Interviewer: A loop arginine of the target lies among the hydrophobic side chains of this site, within reach of both a loop and a helix of a 70-residue minibinder. The target is the hydrogenase maturation factor HypA from Thermodesulfobacteriota.

Target sequence: MHELPITESILKIILKHAAKNNVQKVVKVRLKIGRLCDLEEEWIQNYFSYLSRGTVAEGATIEVQHVPAVFECPSCGRTYEIDKSCPLMVKCPSCGCEEGNIISGREYMVSEMEVY

Starting binder: LRRINLESVSRAVPLGPEVIEDEDGNVYVAFKFKHPVDWDDLSEEERAEYDRRRRENDRAWFRAVREARQ

Structure prediction before any mutation:
Amino acid sequence: MHELPITESILKIILKHAAKNNVQKVVKVRLKIGRLCDLEEEWIQNYFSYLSRGTVAEGATIEVQHVPAVFECPSCGRTYEIDKSCPLMVKCPSCGCEEGNIISGREYMVSEMEVY
Amino acid sequence: LRRINLESVSRAVPLGPEVIEDEDGNVYVAFKFKHPVDWDDLSEEERAEYDRRRRENDRAWFRAVREARQ
């Protein structure tokens, strides 16, 4: 996983939209990361702090919101959540179907920033 | 102070599912992604390719789960 290029891209999005919105300072950046994603997020704050020096985003806190893995059964329409601790147990609790439509849990996005 | 919503402009291109074994020996299937991109900067063709890859990756995810159960 390439955390530095990921963090550079996050910063680029932040700075572009900060400029568009006449932002003086970015205080917080919120990320949405789905439970089905494999991302080592513990390093993001450190990389962001380093890369953001000298910009309006310097010192901003990175906050991660995890999004649950929710599936919809194609047979009966029941929605259900799977537990990350048992990821190989994809099975509709109502009818036992082992296929599904993924409703959520694949998110990986910059969701918002708090600014002044 | 104000909050600016960026959900409509931030996307990550999926790289497909991967079977992962953690340090404790637990096995799971996860999505991998490239870095986020600004959706506003993508052409209509690039956006369509994003959607196609996402659908293909959903199918691949379920296949990987079935194979890992075996």
């Amino acid at each position: 996983m390439h955390e530095l290029p990921i963090t550079e891209s996050i910063l680029k999005i932040i700075l572009k939209h900060a400029a568009k919105n006449n932002v003086q300072k970015v205080v917080k950046v919120r990320l949405k990361i789905g439970r089905l994603c494999d991302l080592e997020e513990e390093w993001i704050q450190n990389y962001f702090s380093y890369l953001s020096r000298g910009t309006v985003a310097e010192g901003a806190t990175i906050e991660v919101q995890h999004v649950p893995a929710v599936f919809e059964c194609p047979s009966c329409g029941r929605t259900y959540e799977i537990d990350k601790s048992c990821p190989l147990m994809v099975k509709c609790p109502s009818c036992g179907c082992e296929e599904g439509n993924i409703i959520s849990g694949r998110e990986y996005m910059v969701s918002e920033m708090e600014v002044y | 102070l104000r909050r600016i919503n960026l959900e409509s402009v931030s996307r990550a291109v999926p790289l497909g599912p991967e079977v992962i074994e953690d340090e404790d020996g637990n096995v799971y299937v996860a999505f991998k992604f490239k870095h986020p991109v600004d959706w506003d900067d993508l052409s209509e063709e690039e956006r369509a390719e994003y959607d196609r890859r996402r659908r293909e990756n959903d199918r691949a995810w379920f296949r990987a789960v079935r194979e890992a159960r075996q």

Designer: None of these binders has been made or assayed, so every structure and outcome is a computed prediction. The best design so far is the incumbent, and each variant is built on it and compared with it.

Interviewer: Take E23A, at a binder loop glutamate with no lasting target contact. Should this variant bind worse than the start?

Designer: No, it is predicted to bind about the same. Alanine makes no contact either, so the position probably matters little. The start remains the incumbent.

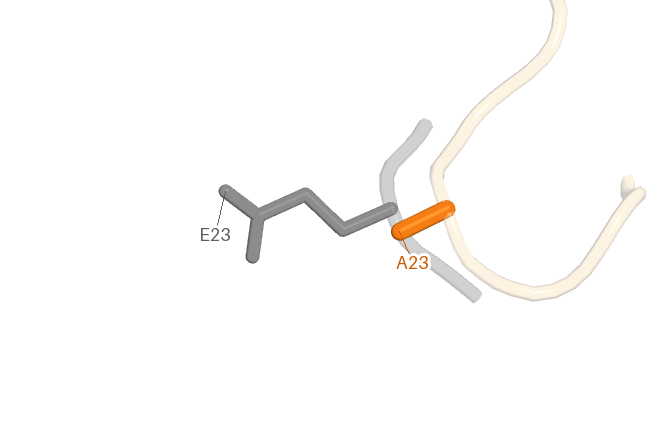
E23A, with no target residue near enough to draw; close-ups show old side chains in gray, new ones in orange and target residues in blue. Here and below, any dashes link polar atoms that lie close in one sampled model; only those that persist from model to model count as bonds in the text.

Interviewer: Binder R3, in the first strand, forms a salt bridge with target E114 but lies near the positive R30. Does R3K compromise binding?

Designer: No, it matches the incumbent in the prediction and is not kept. Lysine still touches E114 and sits near R30 but loses the bridge, which therefore seems dispensable.

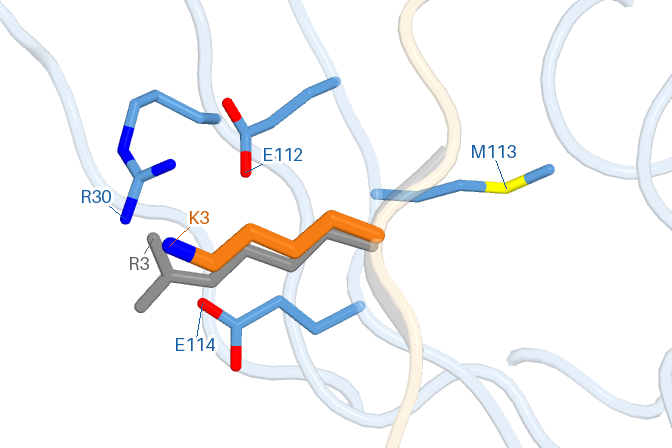
R3K beside target R30, E112 and E114.

Interviewer: Binder loop residue K32 pairs with target D38, while the binder's helical D58 touches target I102 and pairs with R106. Is binding lower or higher after K32M with D58E?

Designer: Higher, as predicted, and this becomes the incumbent. Methionine lies against D38 without the charge pair, and glutamate retains the I102 contact and R106 bridge. Binder R3 also gains a bridge to target E112. The longer acid may suit R106 better, but neither replacement can be credited alone.

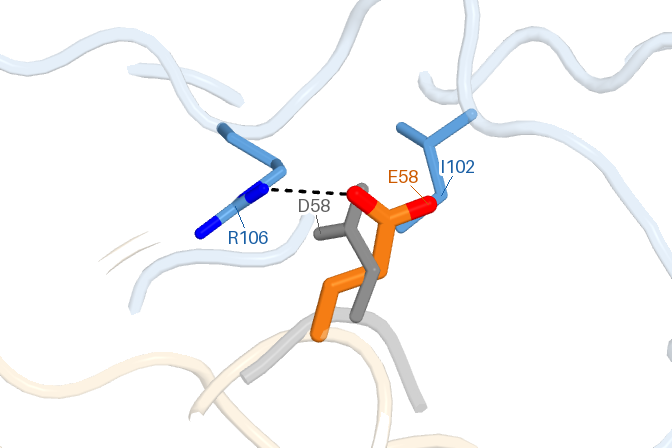
D58E with target I102 and R106.

Interviewer: Binder D40, in a loop, only grazes target K16, H17 and K20. Would you expect D40E to loosen the hold?

Designer: No, the predicted hold is unchanged, so the incumbent stays. Glutamate reaches far enough to pair with both lysines, but exposed salt bridges may barely repay the cost of shedding water.

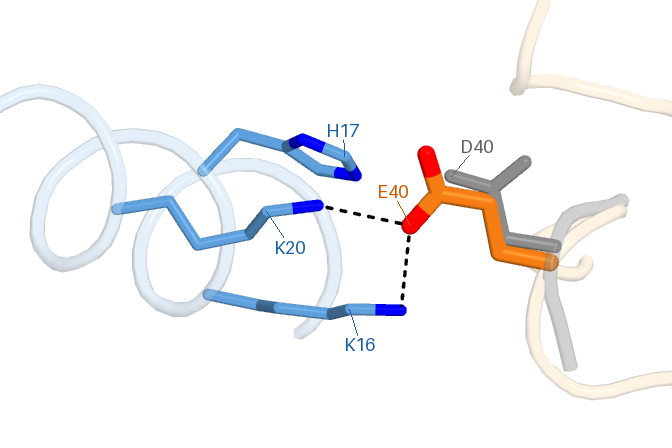
D40E near target K16, H17 and K20.

Interviewer: Binder P36, in the fifth strand, rests against target I10 and Y108. What is your best estimate for P36L?

Designer: It strengthens binding, by this estimate, and becomes the incumbent. Leucine touches target I13 and Y108, and its backbone hydrogen-bonds to S9. Proline has no amide hydrogen to donate, so freeing that backbone plausibly helps, with leucine suiting the hydrophobic surroundings.

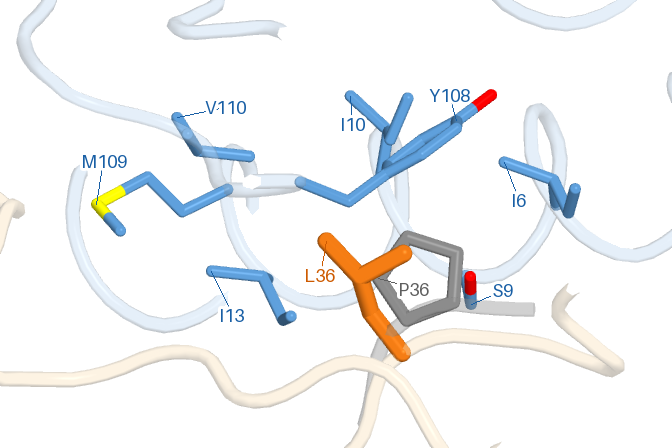
P36L among target S9, I10, I13 and Y108.

Interviewer: In the binder helix, R54 lies against the like-charged target R106. Binder R69 hydrogen-bonds to the backbone of target L88 and V90 and pairs with E98. In the model, does R54I with R69K tighten or loosen the complex?

Designer: Neither; the modelled complex is about as tight, and the pair is dropped. Isoleucine hardly reaches R106, while lysine holds L88 and E98 but loses V90. Relieved repulsion might offset the lost contacts.

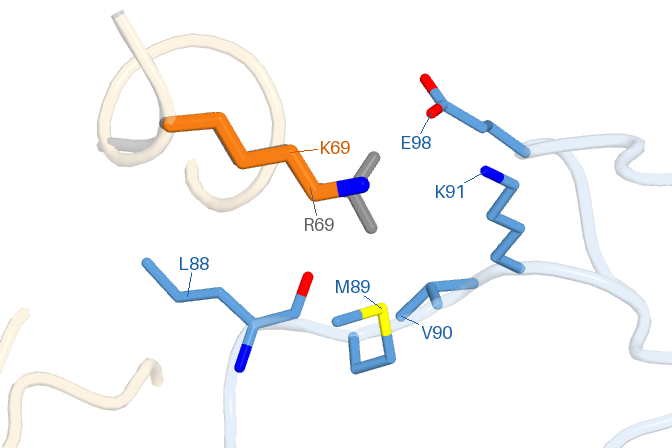
R69K with target L88, V90 and E98.

Interviewer: Binder V9, in a loop, touches target H17, and binder L36 touches target I13 and Y108. Should V9G with L36V bind worse than the incumbent?

Designer: Yes, it is predicted to bind worse and is discarded. Glycine gives up H17, and valine retains S9 and I13 but misses Y108. Both remove hydrophobic surface, so either could be responsible.

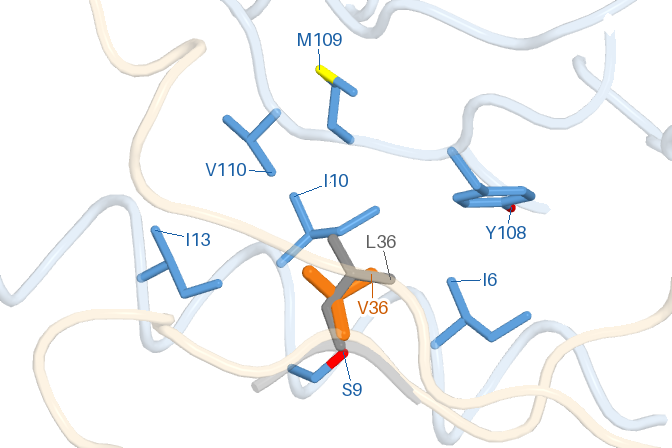
L36V among target S9, I13 and Y108.

Interviewer: Binder strand residue I4 touches target N21, M113 and V115. Binder E7, in the following loop, pairs with target K32 and contacts M109 and S111. Does I4R with E7D compromise binding?

Designer: No, predicted binding matches the incumbent, which stays. Arginine retains only M113, including the backbone pairing, and aspartate only the K32 bridge. The contacts don't explain why those losses cost so little.

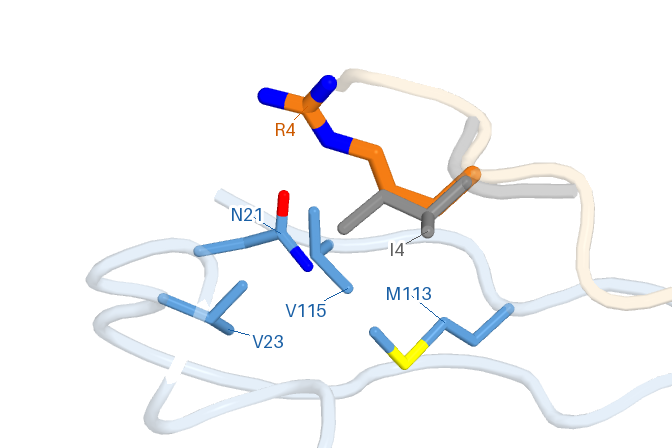
I4R near target N21, M113 and V115.

Interviewer: Binder L36 meets target I13 and Y108, and binder loop residue D41 pairs with target K16. Is binding lower or higher after L36I with D41E?

Designer: Neither; the prediction is essentially the same, and they are not adopted. Isoleucine retains S9, I13 and Y108 and adds I10, while glutamate still pairs with K16. Similar chemistry seems to do a similar job.

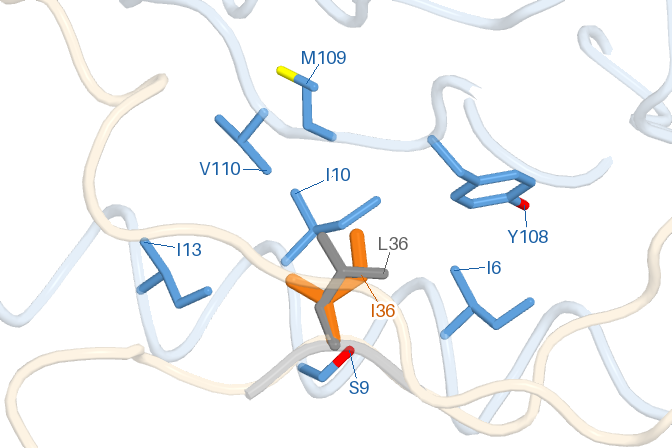
L36I among target S9, I10, I13 and Y108.

Interviewer: Binder R3 now pairs with target E112 and E114, and binder M32 leans on target D38. Would you expect R3M with M32S to loosen the hold?

Designer: No, the expected hold is about the same, so nothing is carried forward. Methionine lies along E112, M113 and E114, trading the bridges for packing and ending the repulsion from R30. Serine has no lasting contact, suggesting that position 32 need not touch the target.

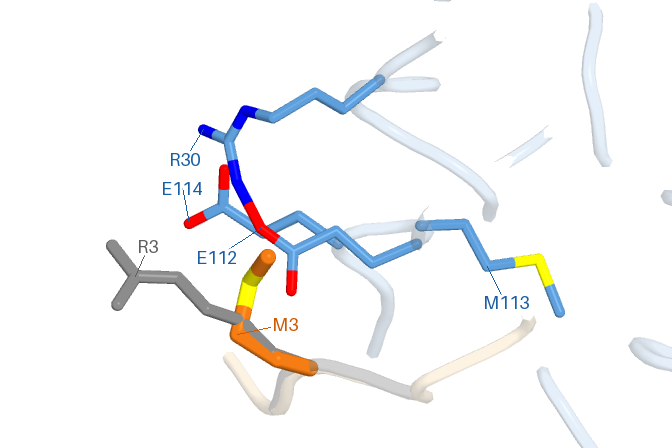
R3M beside target R30, E112, M113 and E114.

Interviewer: Two binder loop residues: L6 touches target H17, V110, E112 and M113, and F31 touches target L36, I102 and R106. Do you estimate that L6H with F31L strengthens, weakens or preserves binding?

Designer: It weakens binding, by this estimate, and is set aside. Histidine has the same neighbours but brings polarity to a partly hydrophobic patch, while leucine falls short of I102. Either could account for the loss.

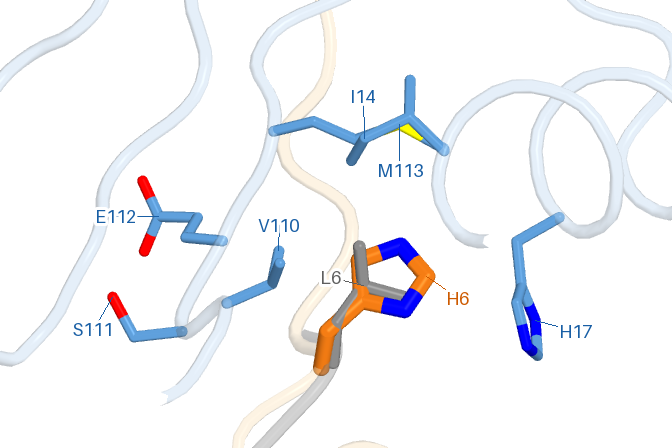
L6H among target H17, V110, E112 and M113.

Interviewer: Binder F31 also pairs its backbone with target L36, besides touching I102 and R106. In the model, does F31Y alone tighten or loosen the complex?

Designer: It loosens the modelled complex greatly, so phenylalanine stays. Tyrosine retains target L36 and R106 but loses I102, as leucine does, and binder M32 leaves target D38. I infer a snug hydrophobic fit with no place for an added hydroxyl.

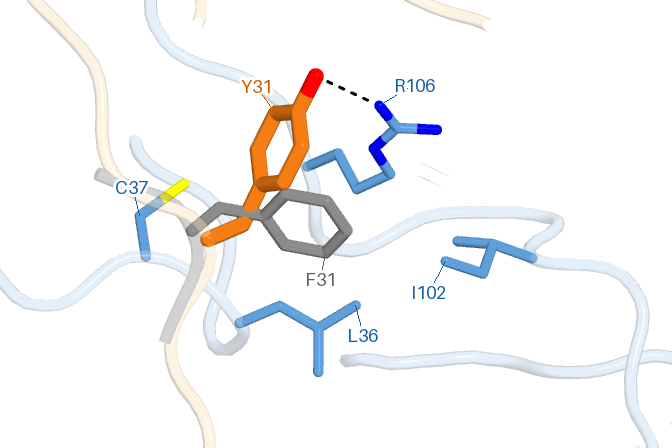
F31Y with target L36, C37, I102 and R106.

Interviewer: Binder L6 spans target H17, V110, E112 and M113 and pairs its backbone with S111. Should L6I bind worse?

Designer: No, about the same is predicted, and leucine remains. Isoleucine loses E112 and M113 but retains H17, V110 and the backbone pairing, perhaps enough when the side chain is hydrophobic.

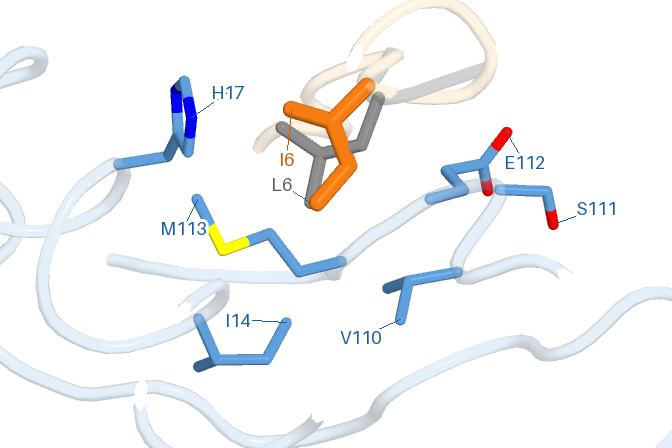
L6I near target H17, V110 and S111.

Interviewer: On the binder helix, N57 hydrogen-bonds to target R106 and V65 touches target L88. Does N57A with V65T compromise binding?

Designer: No, it matches the incumbent in the model, without displacing it. Alanine only brushes R106, and threonine, shaped much like valine, still meets L88. The lost hydrogen bond appears to be worth little.

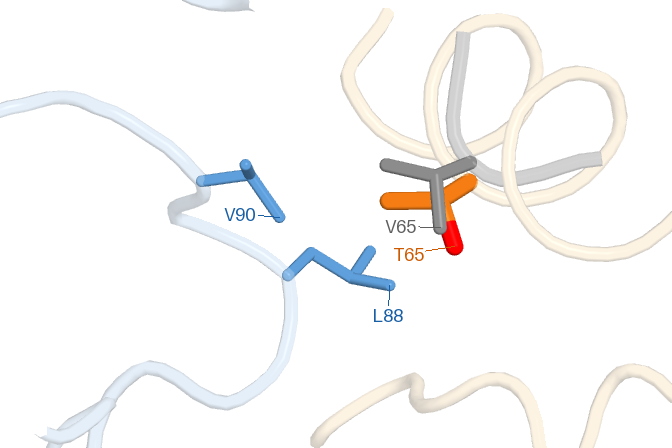
V65T with target L88 and V90.

Interviewer: Binder strand residue R2 hydrogen-bonds to the backbone of target N21 and lies against V115. Binder E58 touches target I102 and pairs with R106. Is binding lower or higher after R2A with E58F?

Designer: Neither; it is computed to be essentially the same, and the incumbent stands. Alanine retains only its backbone pairing with V115. Phenylalanine trades the bridge for packing on target F71 and I102, while binder F62 shifts from those two toward V90 and E99. Gains and losses may cancel.

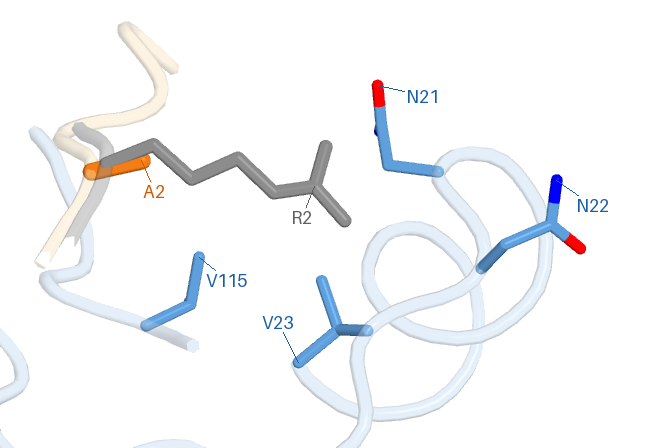
R2A near target N21 and V115.

Interviewer: Binder R66, on the helix, has no persistent target contact. Would you expect R66D to loosen the hold?

Designer: No, the predicted hold is unchanged, and arginine stays. Aspartate makes no lasting contact either, which probably explains why reversing the charge is tolerated.

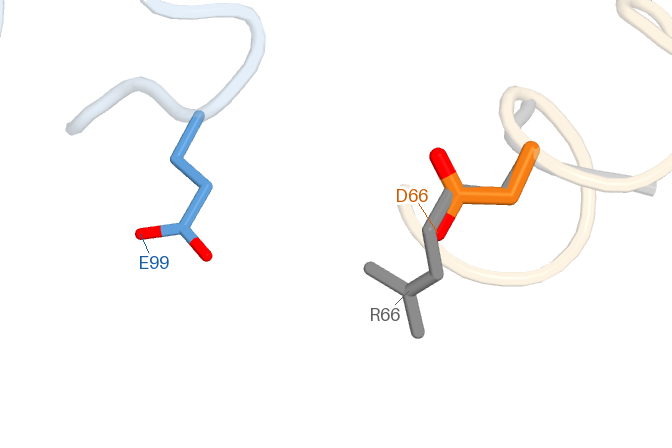
R66D near target E99.

Interviewer: Binder S10, in the second strand, hydrogen-bonds to the backbone of target V110, and binder L36 contacts target S9, I13 and Y108. What do you estimate for S10M with L36W?

Designer: It weakens binding, by this estimate, and is not kept. Methionine swaps the hydrogen bond for packing on target I10, I13 and V110. Tryptophan leaves I13 and spreads across I6, S9, I10, Y108, M109 and V110. Two large side chains may crowd this patch, or the lost bond may matter; their effects can't be separated.

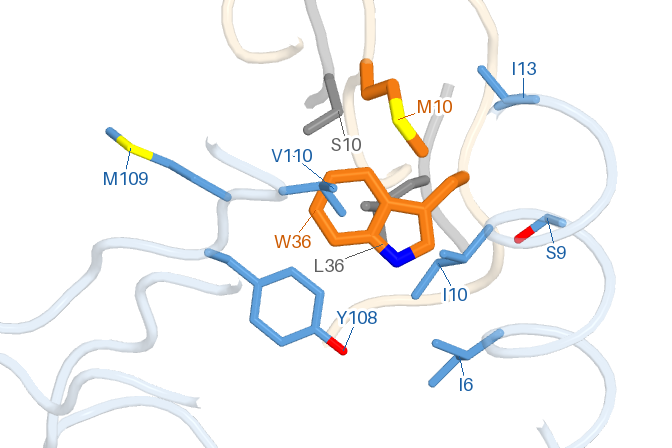
L36W and S10M among target I6, I10, I13, Y108 and V110.

Interviewer: With binder L36 still against target I13 and Y108, does L36H tighten or loosen the modelled complex?

Designer: Neither; it is predicted to be about as tight, so leucine stays. Histidine loses I13 but touches S9, I10, Y108 and M109, and preserves the backbone bond to S9. That suggests the freed backbone matters more than leucine specifically.

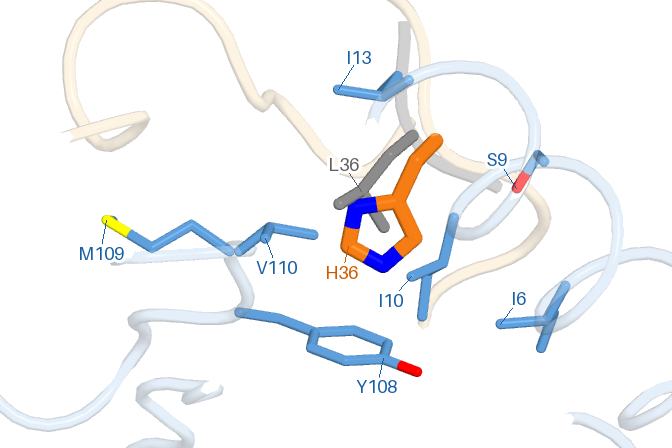
L36H among target S9, I10, Y108 and M109.

Interviewer: Which design is best overall?

Designer: The one carrying K32M, P36L and D58E. It is predicted to bind far better than the start, with a confidently modelled interface.

Final binder: LRRINLESVSRAVPLGPEVIEDEDGNVYVAFMFKHLVDWDDLSEEERAEYDRRRRENERAWFRAVREARQ

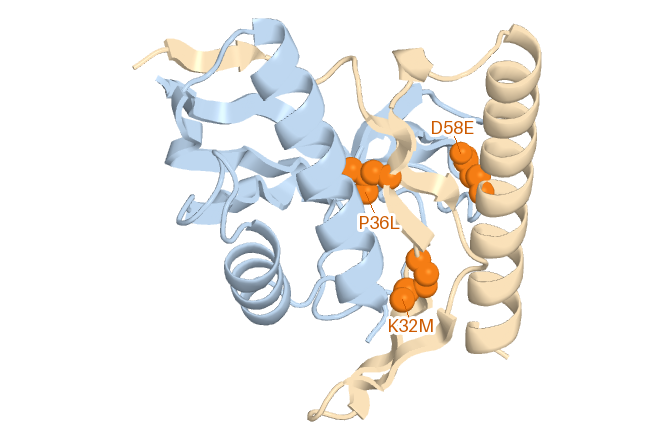
The final complex, with the target in pale blue, the binder in pale orange and side chains that differ from the start as orange spheres.

Interviewer: What does this target want from a binder?

Designer: The predictions favor phenylalanine at binder position 31, against target L36, I102 and R106. At binder position 36 they favor a backbone free to bond with target S9 and a medium-sized side chain beside Y108, such as leucine, isoleucine or histidine.

The modelled interface also rests on binder positions 2, 4 and 6 pairing their backbones with the target strand from S111 to V115, with leucine or isoleucine suiting position 6. Binder W61 and F62 cover the hydrophobic patch around target F71, though neither is varied here. Salt bridges seem largely negotiable, and adding them brings no assured gain.

Avoid tyrosine at binder position 31 and proline at 36. The predictions also disfavor three pairs, without singling out either member: V9G with L36V, S10M with L36W, and L6H with F31L.